The starting design is a nanobody modelled against an HTH domain-containing protein from a Chloroflexota bacterium. Its three CDR loops and a patch of framework rest on a largely helical surface. Every structure and binding outcome here is a prediction, with no measured affinity behind it.

Target sequence: MARDTIRAVRLVYLYDLLKQEPQSIRDLALQCGVSNDTITRDLVDLQLAPMCLRLRALDGRWTVAEERDG

Starting nanobody: QVQLVESGGGLAQAGGSLRLSCAASGRTFSRYIMAWFRQPPGKEREFVAAGSRSGDTAYYADSVKGRFTISRDNAKNTVYLQMNSLKPEDTAVYYCAALLITKNNILGGFDYWGQGTQVTVSS

Modelled complex:
Amino acid sequence: MARDTIRAVRLVYLYDLLKQEPQSIRDLALQCGVSNDTITRDLVDLQLAPMCLRLRALDGRWTVAEERDG
Amino acid sequence: QVQLVESGGGLAQAGGSLRLSCAASGRTFSRYIMAWFRQPPGKEREFVAAGSRSGDTAYYADSVKGRFTISRDNAKNTVYLQMNSLKPEDTAVYYCAALLITKNNILGGFDYWGQGTQVTVSS
Repeated sequence: MARDTIRAVRLVYLYDLLKQEPQSIRDLALQCGVSNDTITRDLVDLQLAPMCLRLRALDGRWTVAEERDG
Repeated sequence: QVQLVESGGGLAQAGGSLRLSCAASGRTFSRYIMAWFRQPPGKEREFVAAGSRSGDTAYYADSVKGRFTISRDNAKNTVYLQMNSLKPEDTAVYYCAALLITKNNILGGFDYWGQGTQVTVSS
């Protein structure tokens, strides 16, 4: 598979994992079979267009922040 | 076990639209990431789109952004690909694929694949 294909699928996978429960960067890296640095870059990408997720971290565990502005 | 069956392919003219469907059989469809791939004639299979389990977000290949939309209906165990503004370059066999989120799920490929549906776009 092309590298862009693997990354695209990983980004959607990370989205679903982060919505499921809070996760550390290390746990995400192990689940995806990539480095912590790769996960760190992926978390930045998830917050950019087109996904524009809002992420938060507590005690090193990351999750999707709820959208409550209103 | 999951079986995937694509439908909705066929012949379209450039600028036209087609909607592909992928019906899934088996348990726990809502636990799978669903994706579309395509294989153009004489080329390697390439990624088209992937959608989250709930269908609330998706990621697209650059070549189809703004023209194709992946969606899903978990009550009907079906994933869709709406293809608009079709180009001859979209000609390919289109495959749906399913990936189960589990611990240590390494990207060695999707777990299940459909048999494919042909899409042909003429000028």

Residues are numbered sequentially along each chain, not by an antibody scheme. In CDR1, Ile33 lies against target Val12 and Tyr13, while framework Phe47 covers target Thr5, Ala8 and Val9. CDR2 gathers around target Tyr15 and makes polar contacts with target Asp16, Lys19 and Gln20. CDR3 meets target Tyr13 through the side chain of Ile101 and the backbone of Thr102. Each design is made from the best so far, called the parent, and compared with it.

Problem 1. Binder Gly51 grazes target Val12, and binder Arg53 forms a salt bridge with target Asp16 and hydrogen bonds with Asp16 and Gln20. What do G51W and R53E do together?

Solution. Predicted binding is weaker, and the parent stays. No reliable pose emerges. Glutamate may be repelled by target Asp16, and tryptophan may not fit where glycine sits, but the effects cannot be separated.

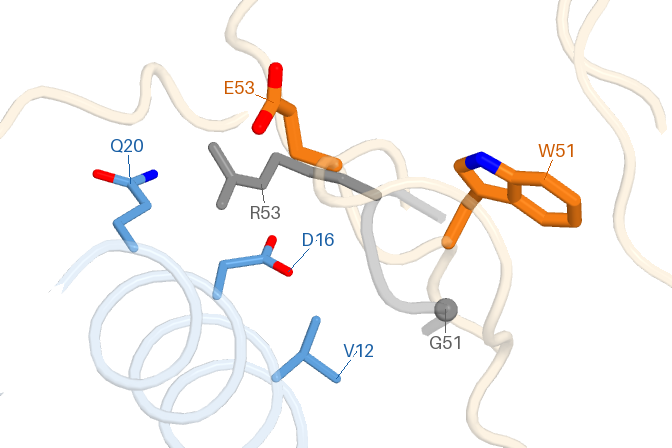
R53E and G51W near target Val12, Asp16 and Gln20, with old side chains gray, new ones orange and target residues blue. Only one of the repeated predictions is pictured each time, with dashes for its possible hydrogen bonds; the discussion ignores those that don't recur across predictions.

Problem 2. Binder Ile33 rests on target Val12 and Tyr13. How does I33P fare?

Solution. The calculation disfavors it, and it is dropped. The binder cannot be placed with confidence. Proline lacks an amide hydrogen and restricts the backbone, so it may distort CDR1 while also covering less of this nonpolar patch.

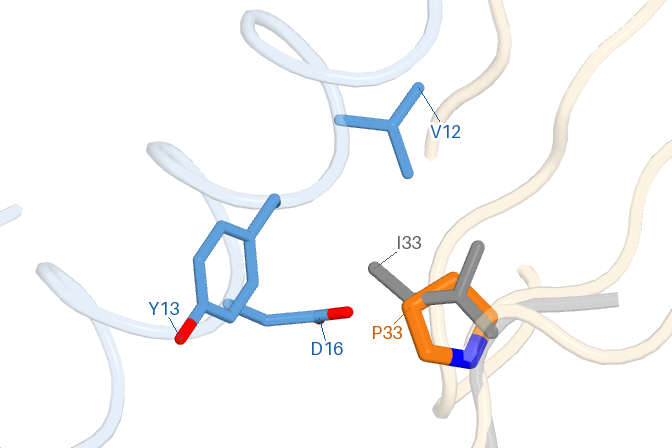
I33P beside target Val12, Tyr13 and Asp16.

Problem 3. Binder Asp56 packs against and hydrogen-bonds to target Tyr15 and pairs with target Lys19, while binder Arg53 holds target Asp16 and Gln20. What follows from R53Q with D56V?

Solution. This design is a poorer predicted binder and is set aside. Its pose is uncertain. Removing the charges behind both salt bridges is a plausible cause, though neither mutation is tested alone.

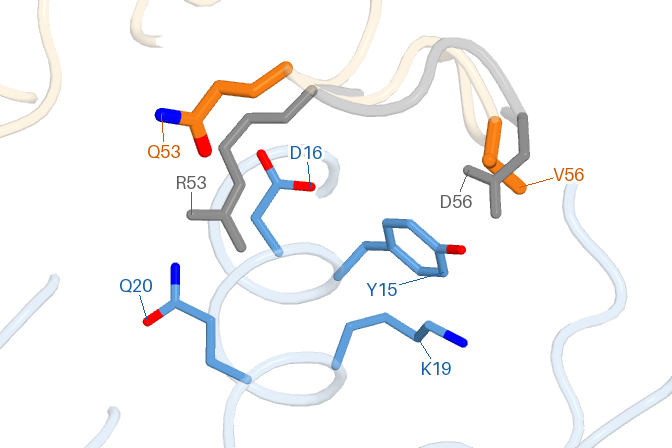
R53Q and D56V with target Tyr15, Asp16, Lys19 and Gln20.

Problem 4. Binder Asp56 engages target Tyr15 and Lys19, whereas binder Asn105 only brushes target Tyr13 and Gln31. What is the effect of D56Y plus N105F?

Solution. Predicted binding is about the same, so the parent remains. Binder Tyr56 lies on target Tyr15 without the old polar bonds, and Phe105 reaches target Val9, Arg10 and Cys32. The pose shifts, and binder Ile101 leaves target Asp16 and Leu17, so gains and losses may cancel.

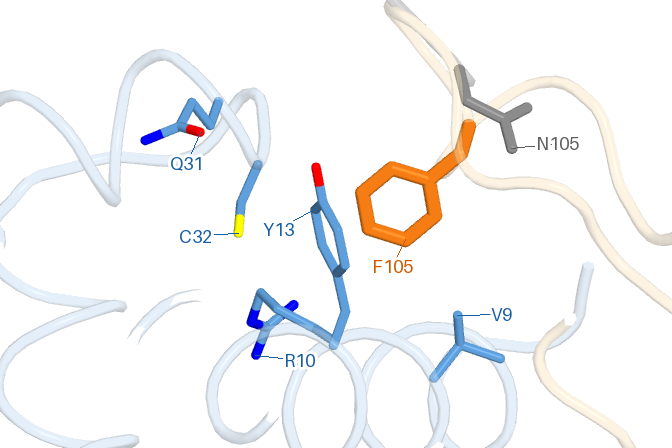
N105F among target Val9, Arg10, Tyr13 and Cys32, with the old binder laid onto the new pose.

Problem 5. Binder Thr57 touches target Tyr15 and Met51, and binder Ile101 touches target Tyr13, Asp16 and Leu17. How do T57V and I101V change matters?

Solution. Predicted binding is stronger, and this design becomes the parent. Binder Val57 keeps the same partners, Val101 gives up target Leu17, and binder Leu107 gains target Gly33. Exchanging threonine's hydroxyl for a methyl probably suits its nonpolar neighbours, but either mutation could be responsible.

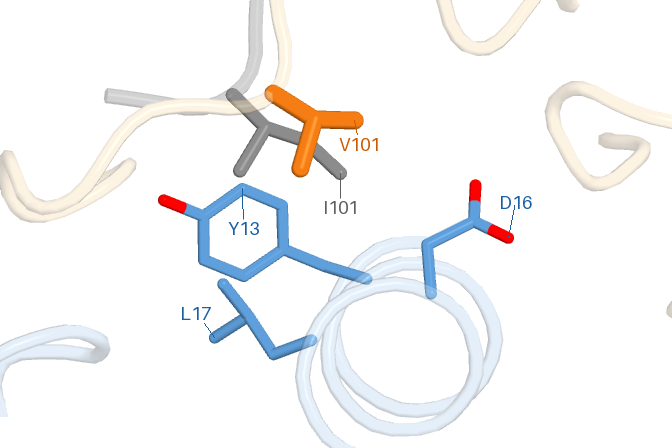
I101V beside target Tyr13, Asp16 and Leu17.

Problem 6. Binder Val57 sits on target Tyr15 and Met51, and the backbone of binder Asn104 hydrogen-bonds to target Tyr13. What happens with V57A and N104R?

Solution. The pair is predicted to be tolerated, without gain, and is not kept. Binder Ala57 loses target Met51, while Arg104 loses the hydrogen bond and merely skims target Leu30 through Gly33. A new hydrogen bond from binder Tyr59 to target Arg7 may help compensate.

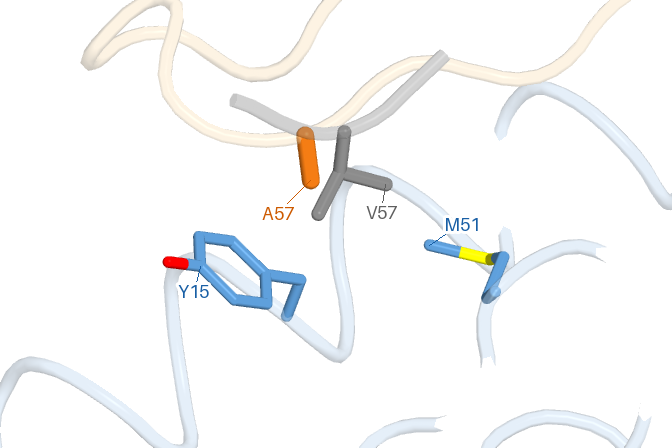
V57A beside target Tyr15 and Met51.

Problem 7. Binder Asp56 still hydrogen-bonds to target Tyr15 and forms a salt bridge with target Lys19. What does D56W alone do?

Solution. It is predicted to strengthen binding and is carried forward. Binder Trp56 makes only glancing contact with target Tyr15 and Met51, although neighbouring Val57 now reaches target Leu53. The salt bridge appears dispensable. The loop may settle more favorably, but the contacts do not fully explain the gain.

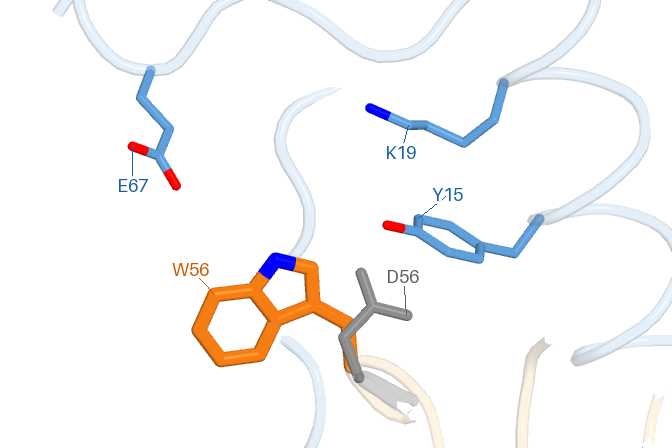
D56W with target Tyr15, Lys19 and Glu67.

Problem 8. Binder Val101 lies against target Tyr13 and Asp16. How does V101Y compare?

Solution. It is predicted to weaken binding, so valine stays. Binder Tyr101 contacts target Val9, Tyr13 and Cys32 and hydrogen-bonds to the Cys32 backbone. However, the pose shifts, parting binder Phe47 from target Val9 and binder Tyr59 from target Leu46. The large ring seems to win local contacts at the expense of the overall fit.

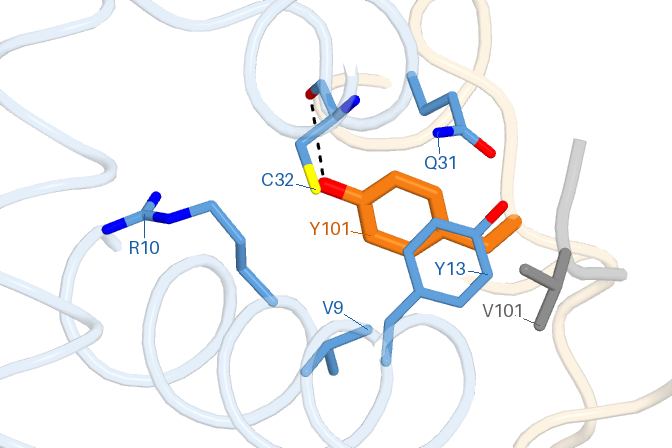
V101Y among target Val9, Tyr13 and Cys32, with the old binder laid onto the new pose.

Problem 9. Binder Ser52 touches target Tyr15, next to where binder Arg53 bonds with target Asp16 and Gln20. What comes of S52N with R53Y?

Solution. The calculation strongly disfavors this design, and the parent stands. There is no dependable pose to inspect. Tyrosine lacks arginine's charge and flexible reach, which could explain the loss, although the asparagine may contribute.

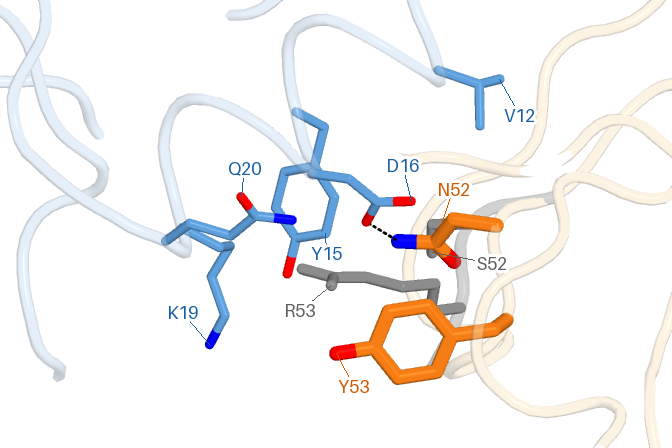
R53Y and S52N near target Tyr15, Asp16 and Gln20.

Problem 10. Binder Ala58 has only marginal contact with target Met51, while binder Arg53 engages target Asp16 and Gln20. What about R53H with A58W?

Solution. Predicted binding is much weaker, and neither mutation is kept. Again the pose is unresolved. Histidine is shorter than arginine and mostly neutral, so it probably cannot maintain the same bonds. Every design replacing Arg53 loses ground, though each carries a second mutation.

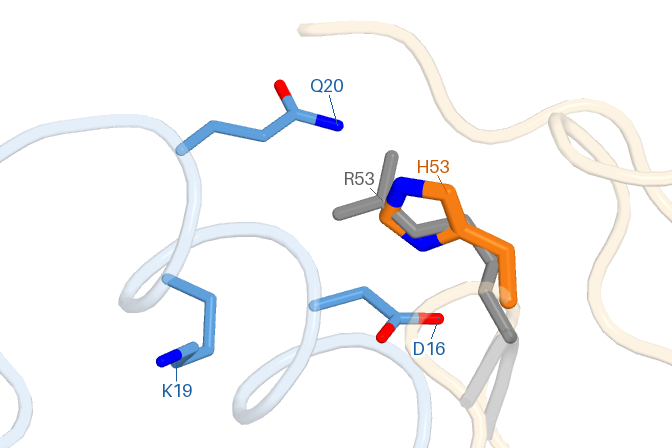
R53H near target Asp16, Lys19 and Gln20.

Problem 11. Binder Tyr59 nestles against target Ala8, Leu11, Leu46 and Met51. What does removing its hydroxyl through Y59F do?

Solution. The result is a poorer predicted binder, so tyrosine stays. Binder Phe59 trades target Met51 for Val12, and a backbone hydrogen bond to target Tyr13 passes from binder Asn104 to Lys103. The hydroxyl may help position the ring, but these contacts offer no clear explanation.

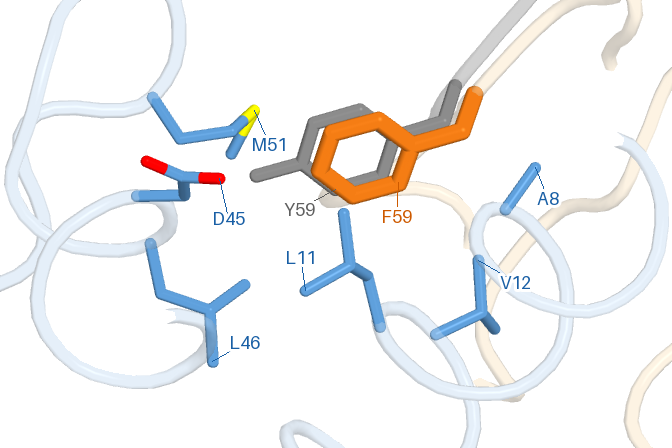
Y59F among target Ala8, Leu11, Val12, Leu46 and Met51.

Problem 12. Binder Ala50 scarcely reaches target Val9 and Val12, and binder Ser52 rests on target Tyr15. How do A50V and S52P fare?

Solution. Predicted binding is essentially unchanged, and the parent is retained. Binder Val50 meets target Ala8, Val9 and Val12, Pro52 meets target Val12 and Tyr15, and binder Ser54 bonds to target Lys19. The pose also shifts, taking binder Ile33 off target Val12 and Phe47 off target Val9, which probably offsets the additions.

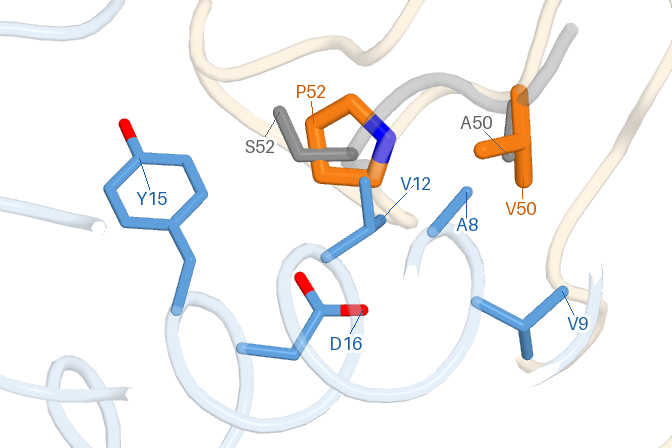
S52P and A50V with target Ala8, Val9, Val12 and Tyr15.

Problem 13. Binder Ile33 covers target Val12 and Tyr13, and binder Asn104 bonds to that tyrosine through its backbone. What is the effect of I33L with N104G?

Solution. The pair is predicted to be advantageous and forms the new parent. Both positions keep their contacts, while binder Ile106 gains target Cys32 and Leu107 gains target Gln31. Binder Arg53 loses its salt bridge and a hydrogen bond to target Asp16, so that charge pairing seems not to be essential. Glycine may let CDR3 settle closer, or leucine may fit better; this design cannot distinguish them.

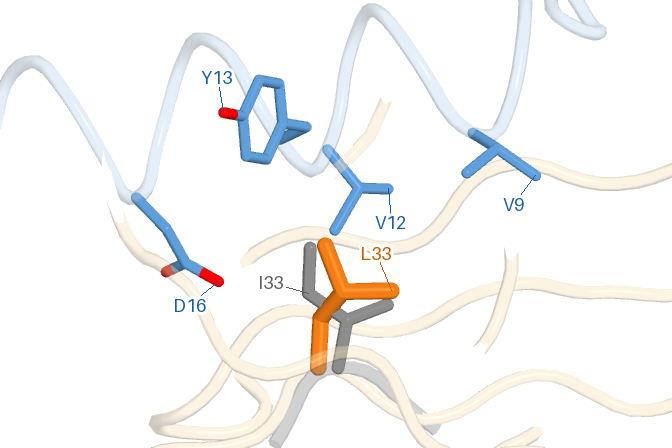
I33L beside target Val9, Val12, Tyr13 and Asp16.

Problem 14. Binder Val101 now touches target Tyr13, Asp16 and Leu17, while binder Gly108 has no lasting target contact. What do V101W and G108N do?

Solution. They are predicted to be severely damaging and are discarded. Binder Trp101 contacts target Val9, Arg10, Tyr13 and Cys32 and bonds to the backbone of target Gln31, while Asn108 finds no steady partner. The pose shifts, and binder Phe47, Val57 and Tyr59 all lose some packing. The resemblance to V101Y implicates bulk at position 101, though losing the glycine may also matter.

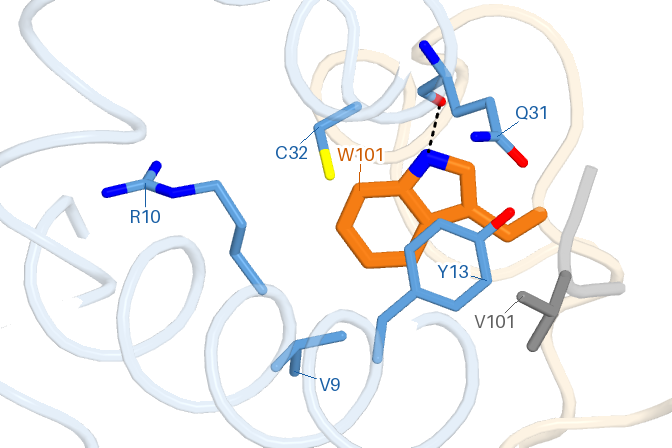
V101W among target Val9, Tyr13, Gln31 and Cys32, with the old binder laid onto the new pose.

Problem 15. Binder Val57 contacts target Tyr15, Met51 and Leu53, and binder Lys103 forms a salt bridge with target Glu21 while lying against target Gln31. What results from V57L with K103T?

Solution. This is a far poorer predicted binder, and the parent stays. Binder Leu57 keeps target Tyr15 and Met51 but not Leu53, and Thr103 makes no persistent contact. The lost salt bridge is a likely cause, possibly compounded by leucine's different shape.

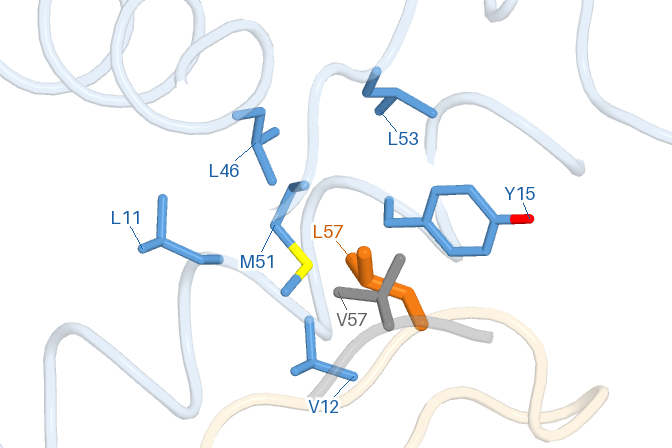
V57L among target Tyr15, Leu46, Met51 and Leu53.

Problem 16. Binder Lys103 engages target Glu21 and Gln31, and binder Gly108 has no steady partner. How do K103Y and G108L compare with the parent?

Solution. Predicted binding is far weaker, and both are dropped. Binder Tyr103 keeps target Gln31 but loses the salt bridge, and Leu108 makes no stable contact. Binder Arg53 regains its salt bridge without rescuing the design. Both lysine replacements point to a useful charge at position 103, although a side chain at 108 could also strain the loop.

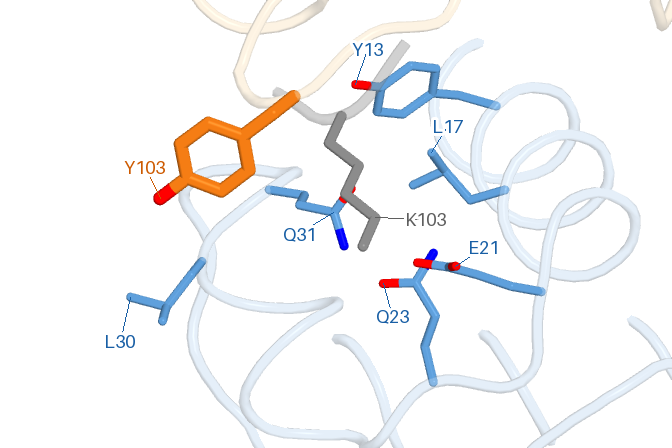
K103Y near target Tyr13, Glu21 and Gln31.

The best design is that of Problem 13, carrying I33L, D56W, T57V, I101V and N104G. It is a far better predicted binder than the start, and its interface is modelled with confidence.

Final sequence: QVQLVESGGGLAQAGGSLRLSCAASGRTFSRYLMAWFRQPPGKEREFVAAGSRSGWVAYYADSVKGRFTISRDNAKNTVYLQMNSLKPEDTAVYYCAALLVTKGNILGGFDYWGQGTQVTVSS

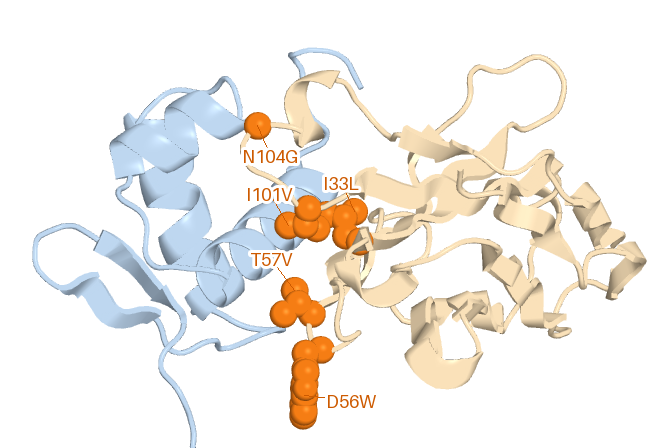
The whole final complex, with the target pale blue, the binder pale orange and side chains that differ from the start as orange spheres.

Against this target, the predictions favor close nonpolar packing along the helix bearing Val9, Val12, Tyr13 and Tyr15. The binder supplies it with aromatic Phe47, Tyr59 and Phe110 and modest aliphatic side chains at 33, 57 and 101, while Ile106 and Leu107 extend the cover to target Cys32. Tyrosine is favored over phenylalanine at binder position 59, and tryptophan over aspartate at 56.

Around that patch, the predictions favor long, positively charged binder side chains: Arg53 toward target Asp16 and Gln20, and Lys103 toward target Glu21, although the evidence for both comes from paired mutations. The CDR3 backbone adds hydrogen bonds to target Tyr13, and glycine at binder position 104 suffices for this. The calculations argue against replacing either basic residue, against proline at binder position 33, against large rings at 101 and, less certainly, against replacing Gly108. Extra local contacts bring no predicted gain here when they shift the binder off its existing packing.